Nanobody replacements at the helical face of EspC

A histidine on one of the target's helices lies amid the binding site, touched by two loops of the starting nanobody. The target is excreted virulence factor EspC (Type VII ESX diderm) from Cellulomonas sp. SLBN-39, possibly a single domain of it. All structures and binding outcomes here are computed, and none has been measured.

Target: MVSTPSTHPPDSSEAFERLLEDRGRALDAAGDTDGAGGLSSVRGLIWYAKGHEGVISATRAYTFASHRAEAYEQEADLYAHAGDVAREQVARRAAAAIRDVMAEGLGG

Starting nanobody (VHH, 116 residues): EVKLVESGGGLVQPGGSLRLSCAASGSILGLFLSGWYRQTPGKQRDLVADISSRGRTDYGDSVKGRFTISRDNTKNTVYLQMNSLKPEDTAVYYCYGISYSDIAYWGQGTQVTVSS

Co-folded model of the target and the binder:
Amino acid sequence: MVSTPSTHPPDSSEAFERLLEDRGRALDAAGDTDGAGGLSSVRGLIWYAKGHEGVISATRAYTFASHRAEAYEQEADLYAHAGDVAREQVARRAAAAIRDVMAEGLGG
Amino acid sequence: EVKLVESGGGLVQPGGSLRLSCAASGSILGLFLSGWYRQTPGKQRDLVADISSRGRTDYGDSVKGRFTISRDNTKNTVYLQMNSLKPEDTAVYYCYGISYSDIAYWGQGTQVTVSS
Repeated sequence: MVSTPSTHPPDSSEAFERLLEDRGRALDAAGDTDGAGGLSSVRGLIWYAKGHEGVISATRAYTFASHRAEAYEQEADLYAHAGDVAREQVARRAAAAIRDVMAEGLGG
Repeated sequence: EVKLVESGGGLVQPGGSLRLSCAASGSILGLFLSGWYRQTPGKQRDLVADISSRGRTDYGDSVKGRFTISRDNTKNTVYLQMNSLKPEDTAVYYCYGISYSDIAYWGQGTQVTVSS
């Protein structure tokens, strides 16, 4: 059972999770399903980690986001090498959305 | 589908070393993240270490400087070198991996016991 000793733990993942959700909804409403998909992937990873670890830190949540963006960028590089521009751009938009939210949350 | 099998656990004296291995039945190139959690009875799982497909590593605070994670793509294996072991490191160690489809895979666990 996870205990939260205050209502605003300073390094928990909660603020980042809210930002991911808000920006994901905004991207989806704007028709950027690739970016929204990237944010949804990170939210899923954070949720999964919380199921095992309980409360997780903001630092750990940003580490998940960084790893996921890196994975999209690796896939994009492979698609670019294969000449698959469409799939390359999907992966790059997903990674970019993740990194934009990370930068917003950290203040750059 | 990937199956993960841990090995290398056992009983060791404080200050000793162990090397854990996590062999994947499929290609570990299908995992963008792989690593190790540990769990003591009655507690949540703690991150020990993970490593990305590009070799970026992350460590839990309590093991930094003592443990080293690595991966060998040709052997489909992730390793955890554990040095300067302490009684507090006693736990079941679980290998895990996350695919590019966001599917998590877990091993069955291997016991590490550090006892004076």

Residues are numbered sequentially along each chain, not by an antibody scheme. Every replacement is in the binder, and each round starts from the best design so far.

Round 1. R56S in CDR2 replaces an arginine hydrogen-bonded to target S66. Y100F in CDR3 replaces a tyrosine that lies against target A71 and E75 and hydrogen-bonds to Q74. The binder bearing both is predicted to engage the target more tightly, and both are kept. S56 hydrogen-bonds to target E70, while F100 packs against all three of the tyrosine's partners and retains its backbone bond to target R68. The tyrosine hydroxyl seems dispensable, though either replacement could supply the gain.

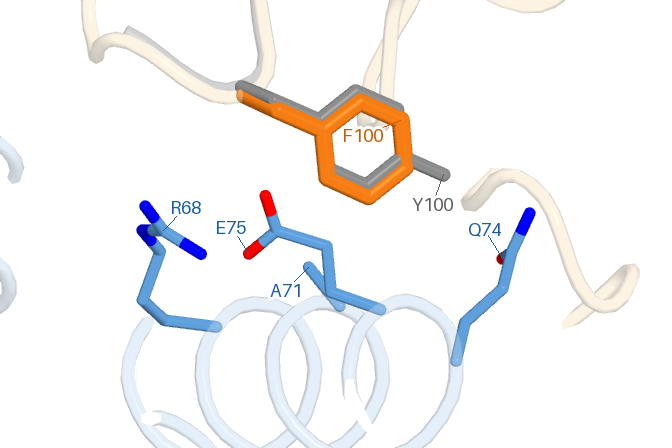
Y100F beside target R68, A71, Q74 and E75, with the old side chain gray, the new one orange and target residues blue. The close-ups each come from a single predicted structure, whose polar contacts are dashed; the discussion ignores those that don't recur across predictions.

Round 2. D58F in CDR2 removes an aspartate that now pairs with target R60 and touches T63. A104F in CDR3 enlarges an alanine resting on target Y48. Owing to the pair, the modelled complex strengthens, and both carry forward. F58 covers target T59, R60 and T63, and F104 spans target L45 and Y48. Together, the rings probably bury enough surface to outweigh the lost salt bridge.

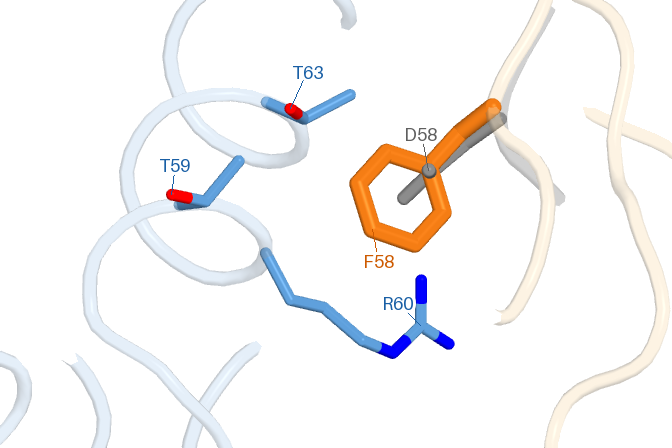
D58F with target T59, R60 and T63.

Round 3. S56Y replaces the serine bonded to target E70, and F104N the ring on target L45 and Y48. For predicted binding, the combination is harmful and is dropped. Y56 leans on E70 without a hydrogen bond, and N104 reaches only Y48. Losing either the bond or the nonpolar cover over L45 could explain it.

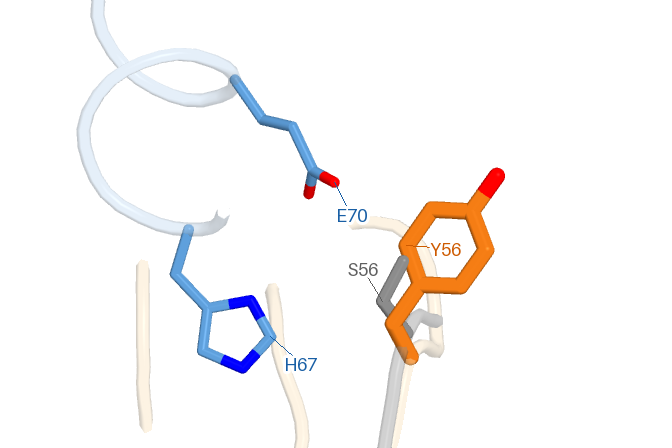
S56Y with target H67 and E70.

Round 4. L33Y in CDR1 changes a leucine packed against target F64 and H67. R54T in CDR2 shortens an arginine lying on target E70. This binder is predicted to hold the target far less tightly than the best design so far, and is discarded. Y33 adds a hydrogen bond to H67 and T54 makes one to E70, but binder S52 and S56 both lose theirs to E70. The new side chains may disturb how CDR2 sits.

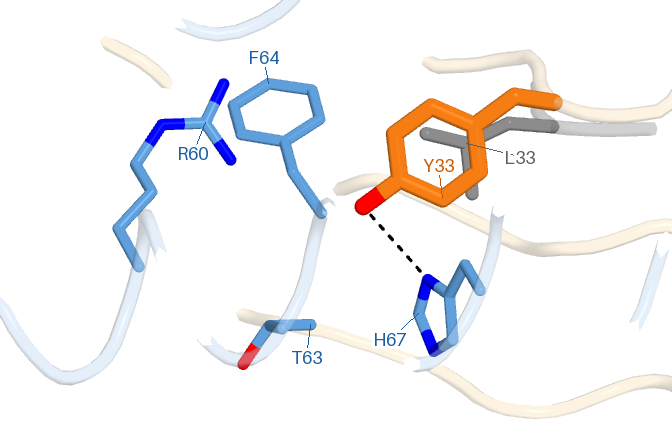
L33Y with target R60, T63, F64 and H67.

Round 5. F32W enlarges the CDR1 ring on target H67, R68 and A71, and S56N replaces the serine bonded to target E70. With these, the computed complex stays about as strong, and neither is adopted. W32 additionally reaches target L45 and F64, and N56 preserves the bond. Binder W106 stops packing on target Y48, which may offset the wider contact.

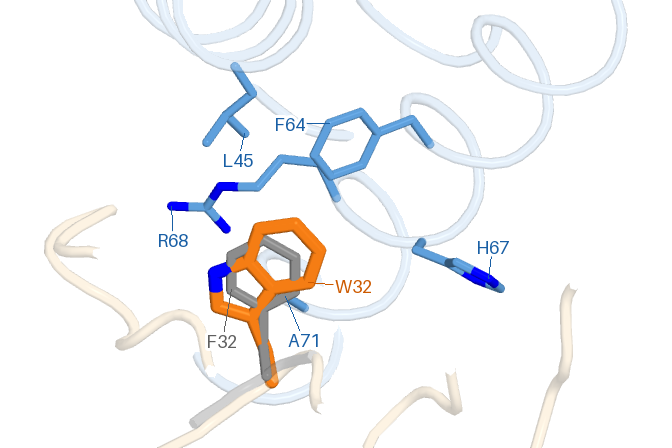
F32W with target L45, F64, H67, R68 and A71.

Round 6. G30A alters a CDR1 glycine with no stable target contact. S52T alters a CDR2 serine that touches target H67 and hydrogen-bonds to E70. The pair is beneficial for predicted binding and joins the best design so far. T52 keeps both interactions and also packs against E70, while A30 stays out of steady contact. The threonine's methyl may improve the fit, or the alanine may stiffen its loop.

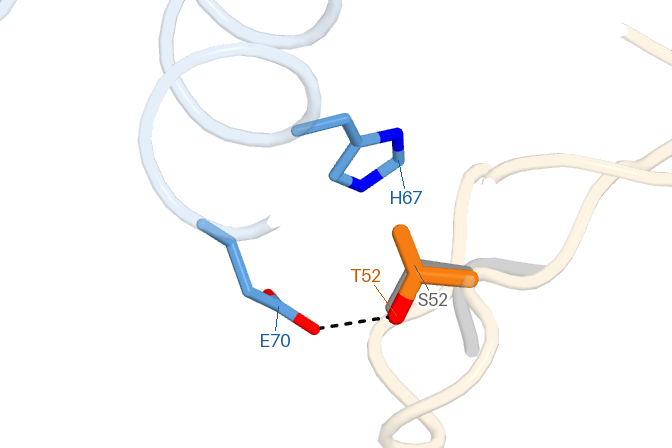
S52T with target H67 and E70.

Round 7. L33M replaces the leucine on target F64 and H67, and F58L the ring over target T59, R60 and T63. The resulting binder is expected to engage much less tightly and is set aside. M33 keeps the same partners, whereas L58 loses T59. That small difference does not readily explain so large a drop, so side-chain shape may matter at either position.

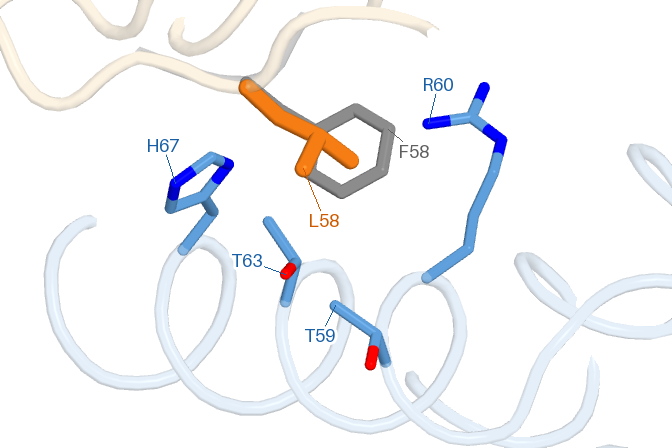
F58L with target T59, R60, T63 and H67.

Round 8. S56E puts an acid in place of the serine bonded to target E70. F58Y adds a hydroxyl to the ring on target T59, R60 and T63. Owing to these replacements, the predicted complex weakens, so neither stays. E56 only grazes target H67 and E70, plausibly repelled by the latter's negative charge, and Y58 no longer covers T59.

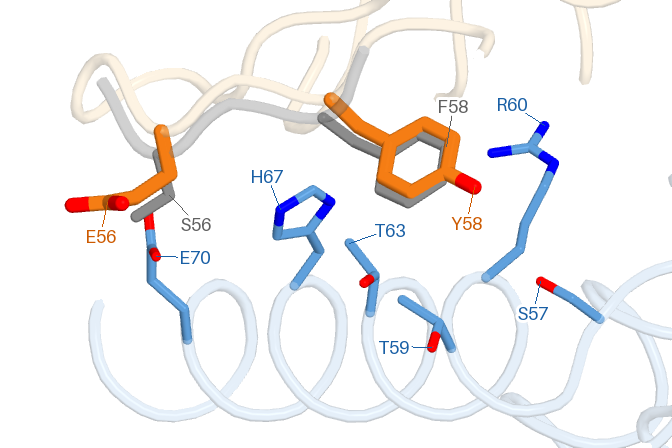
F58Y and S56E with target T59, R60, T63, H67 and E70.

Round 9. D50Q neutralizes the CDR2 aspartate paired with target R60. R54V removes the arginine that, in the best design so far, lies along target E70 and Q74 and pairs with D77. The combination is very harmful to predicted binding and is rejected. No reliable bound arrangement emerges, leaving the new contacts unknown. Removing two salt bridges at once is a plausible cause.

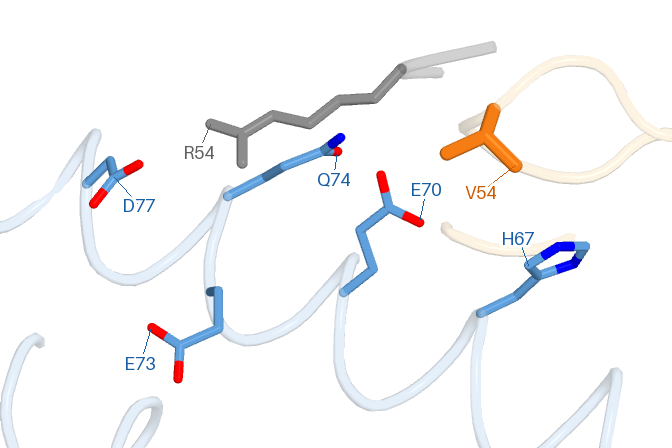
R54V with target H67, E70, Q74 and D77.

Round 10. F32T shrinks the ring on target H67, R68 and A71, while L33F enlarges its neighbour on target F64 and H67. This binder grips far less tightly in the prediction and goes no further. T32 touches only A71, F33 spreads onto target L45 and R68, and binder F100 loses target Q74. A ring at 33 apparently cannot stand in for one at 32, and may itself fit badly.

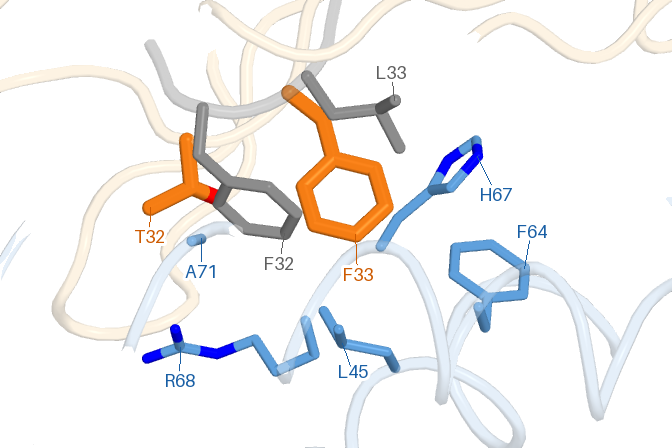
L33F and F32T with target L45, F64, H67, R68 and A71.

Round 11. S53A removes a CDR2 hydroxyl bonded to target Q74, and F104Y adds one to the ring on target L45 and Y48. The modelled complex holds about as before, and the best design so far stands. A53 scarcely meets Q74, while Y104 retains both partners. Unless the effects cancel, the serine's bond matters little and either ring suits position 104.

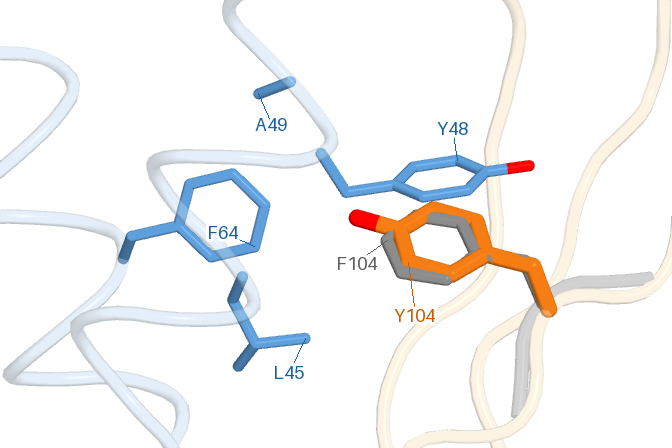
F104Y with target L45, Y48, A49 and F64.

Round 12. I28L changes a CDR1 residue without lasting target contact, and F32W replaces the phenylalanine on target H67, R68 and A71. For predicted binding, the pair is roughly inconsequential and is not retained. L28 makes no lasting contact either. W32 again adds target L45 and F64, but binder L33 loses H67 and binder F100 loses target Q74. The larger ring seems to redistribute packing without improving it.

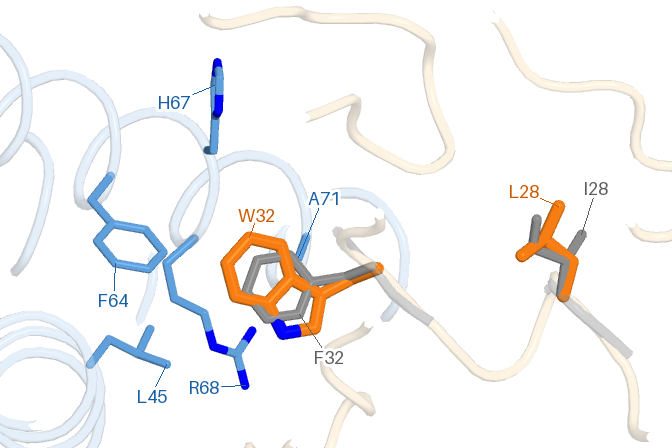
F32W and I28L, with target L45, F64, H67, R68 and A71.

Round 13. S56N replaces the serine bonded to target E70, and F104G strips away the ring on target L45 and Y48. The binder bearing them is predicted to engage less tightly and is dropped. N56 keeps the bond, but G104 hardly reaches Y48. Since asparagine was tolerated in round 5, the missing ring is the likelier cause.

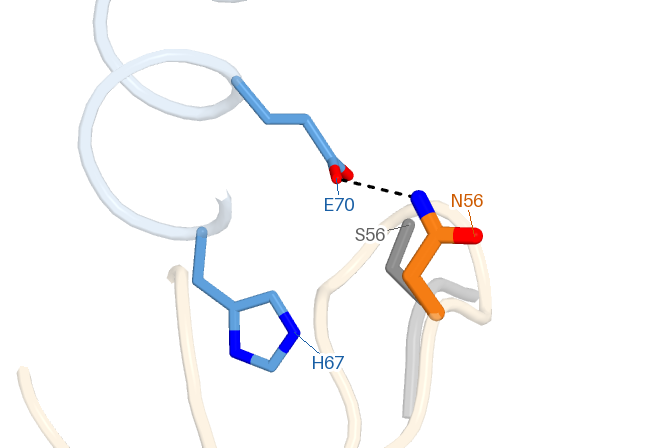
S56N with target H67 and E70.

Round 14. I98R changes a CDR3 isoleucine now packed against target L45 and F64, and F104V shrinks the ring on target L45 and Y48. Owing to the pair, the computed complex weakens greatly, and both are discarded. R98 touches only L45, and V104 only Y48. This nonpolar patch probably suffers from both reduced cover and an introduced charge.

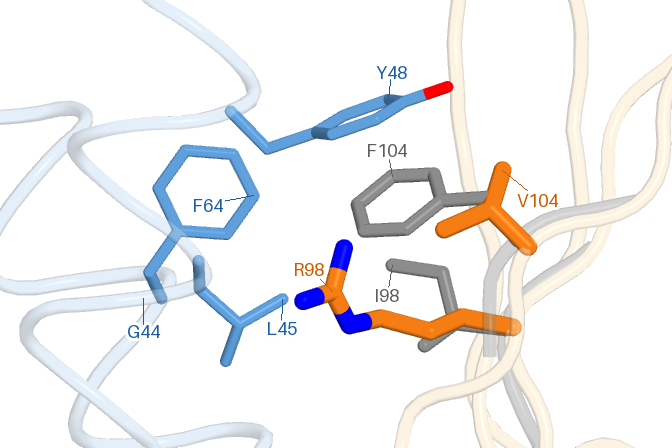
I98R and F104V with target G44, L45, Y48 and F64.

Round 15. D102H replaces a CDR3 aspartate that pairs with target R68, hydrogen-bonds to S41 and touches L45. F104L replaces the ring on target L45 and Y48. For predicted binding, the pair is severely harmful and is not kept. The variant has no dependable modelled placement. Losing the charge pair may be responsible, although the smaller side chain at 104 could contribute.

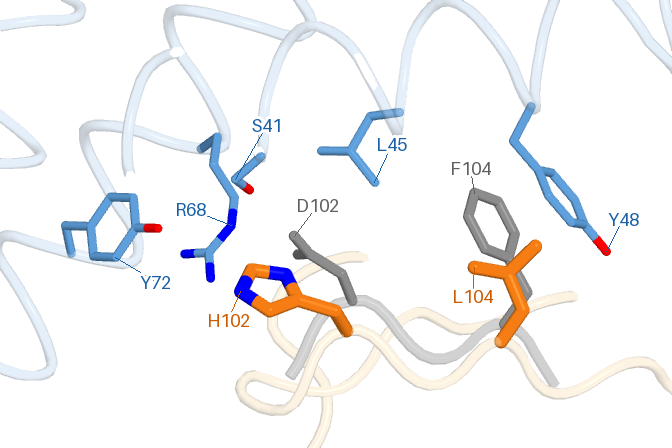
D102H and F104L laid onto the earlier design's pose, with target S41, L45, Y48 and R68.

Round 16. I98V trims the isoleucine on target L45 and F64, and F100L replaces the ring on target A71, Q74 and E75. This binder is expected to engage less tightly than the best design so far and is left behind. V98 only brushes L45. L100 keeps the backbone bond to target R68 but packs on E75 alone. Both side chains appear too small for their spaces.

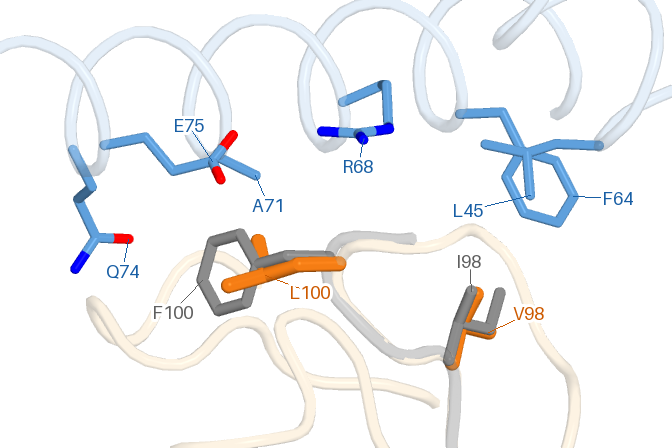
F100L and I98V with target L45, F64, R68, A71, Q74 and E75.

The best design overall comes from round 6 and carries G30A, S52T, R56S, D58F, Y100F and A104F. It is predicted to bind far better than the start, with a confidently modelled interface.

Final nanobody: EVKLVESGGGLVQPGGSLRLSCAASGSILALFLSGWYRQTPGKQRDLVADITSRGSTFYGDSVKGRFTISRDNTKNTVYLQMNSLKPEDTAVYYCYGISFSDIFYWGQGTQVTVSS

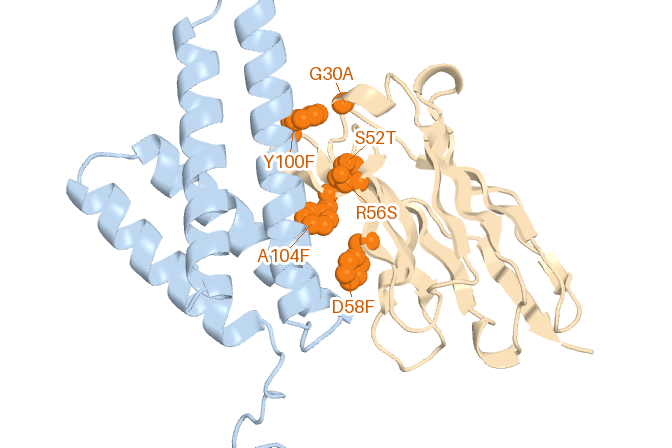
The whole final complex, with the target pale blue, the binder pale orange and side chains that differ from the start as orange spheres.

The predictions favor broad nonpolar packing across these helices, though paired replacements leave individual contributions uncertain. Binder positions 32, 58, 100 and 104 suit aromatic rings, over target H67/R68/A71, T59/R60/T63, A71/Q74/E75 and L45/Y48 respectively. Phenylalanine serves at all four, with tryptophan tolerated at 32 and tyrosine at 104. Binder L33 and I98 supply aliphatic packing against target F64.

Among polar contacts, the predictions favor keeping binder D50, R54 and D102 opposite target R60, D77 and R68, and small neutral hydrogen-bond donors at binder 52 and 56 facing target E70. Binder framework residues Y37, R45 and W106 also hydrogen-bond to the target but were never varied. The changes to avoid are shrinking the rings, replacing L33, removing those salt bridges, adding charge at 98, and placing an acid beside target E70.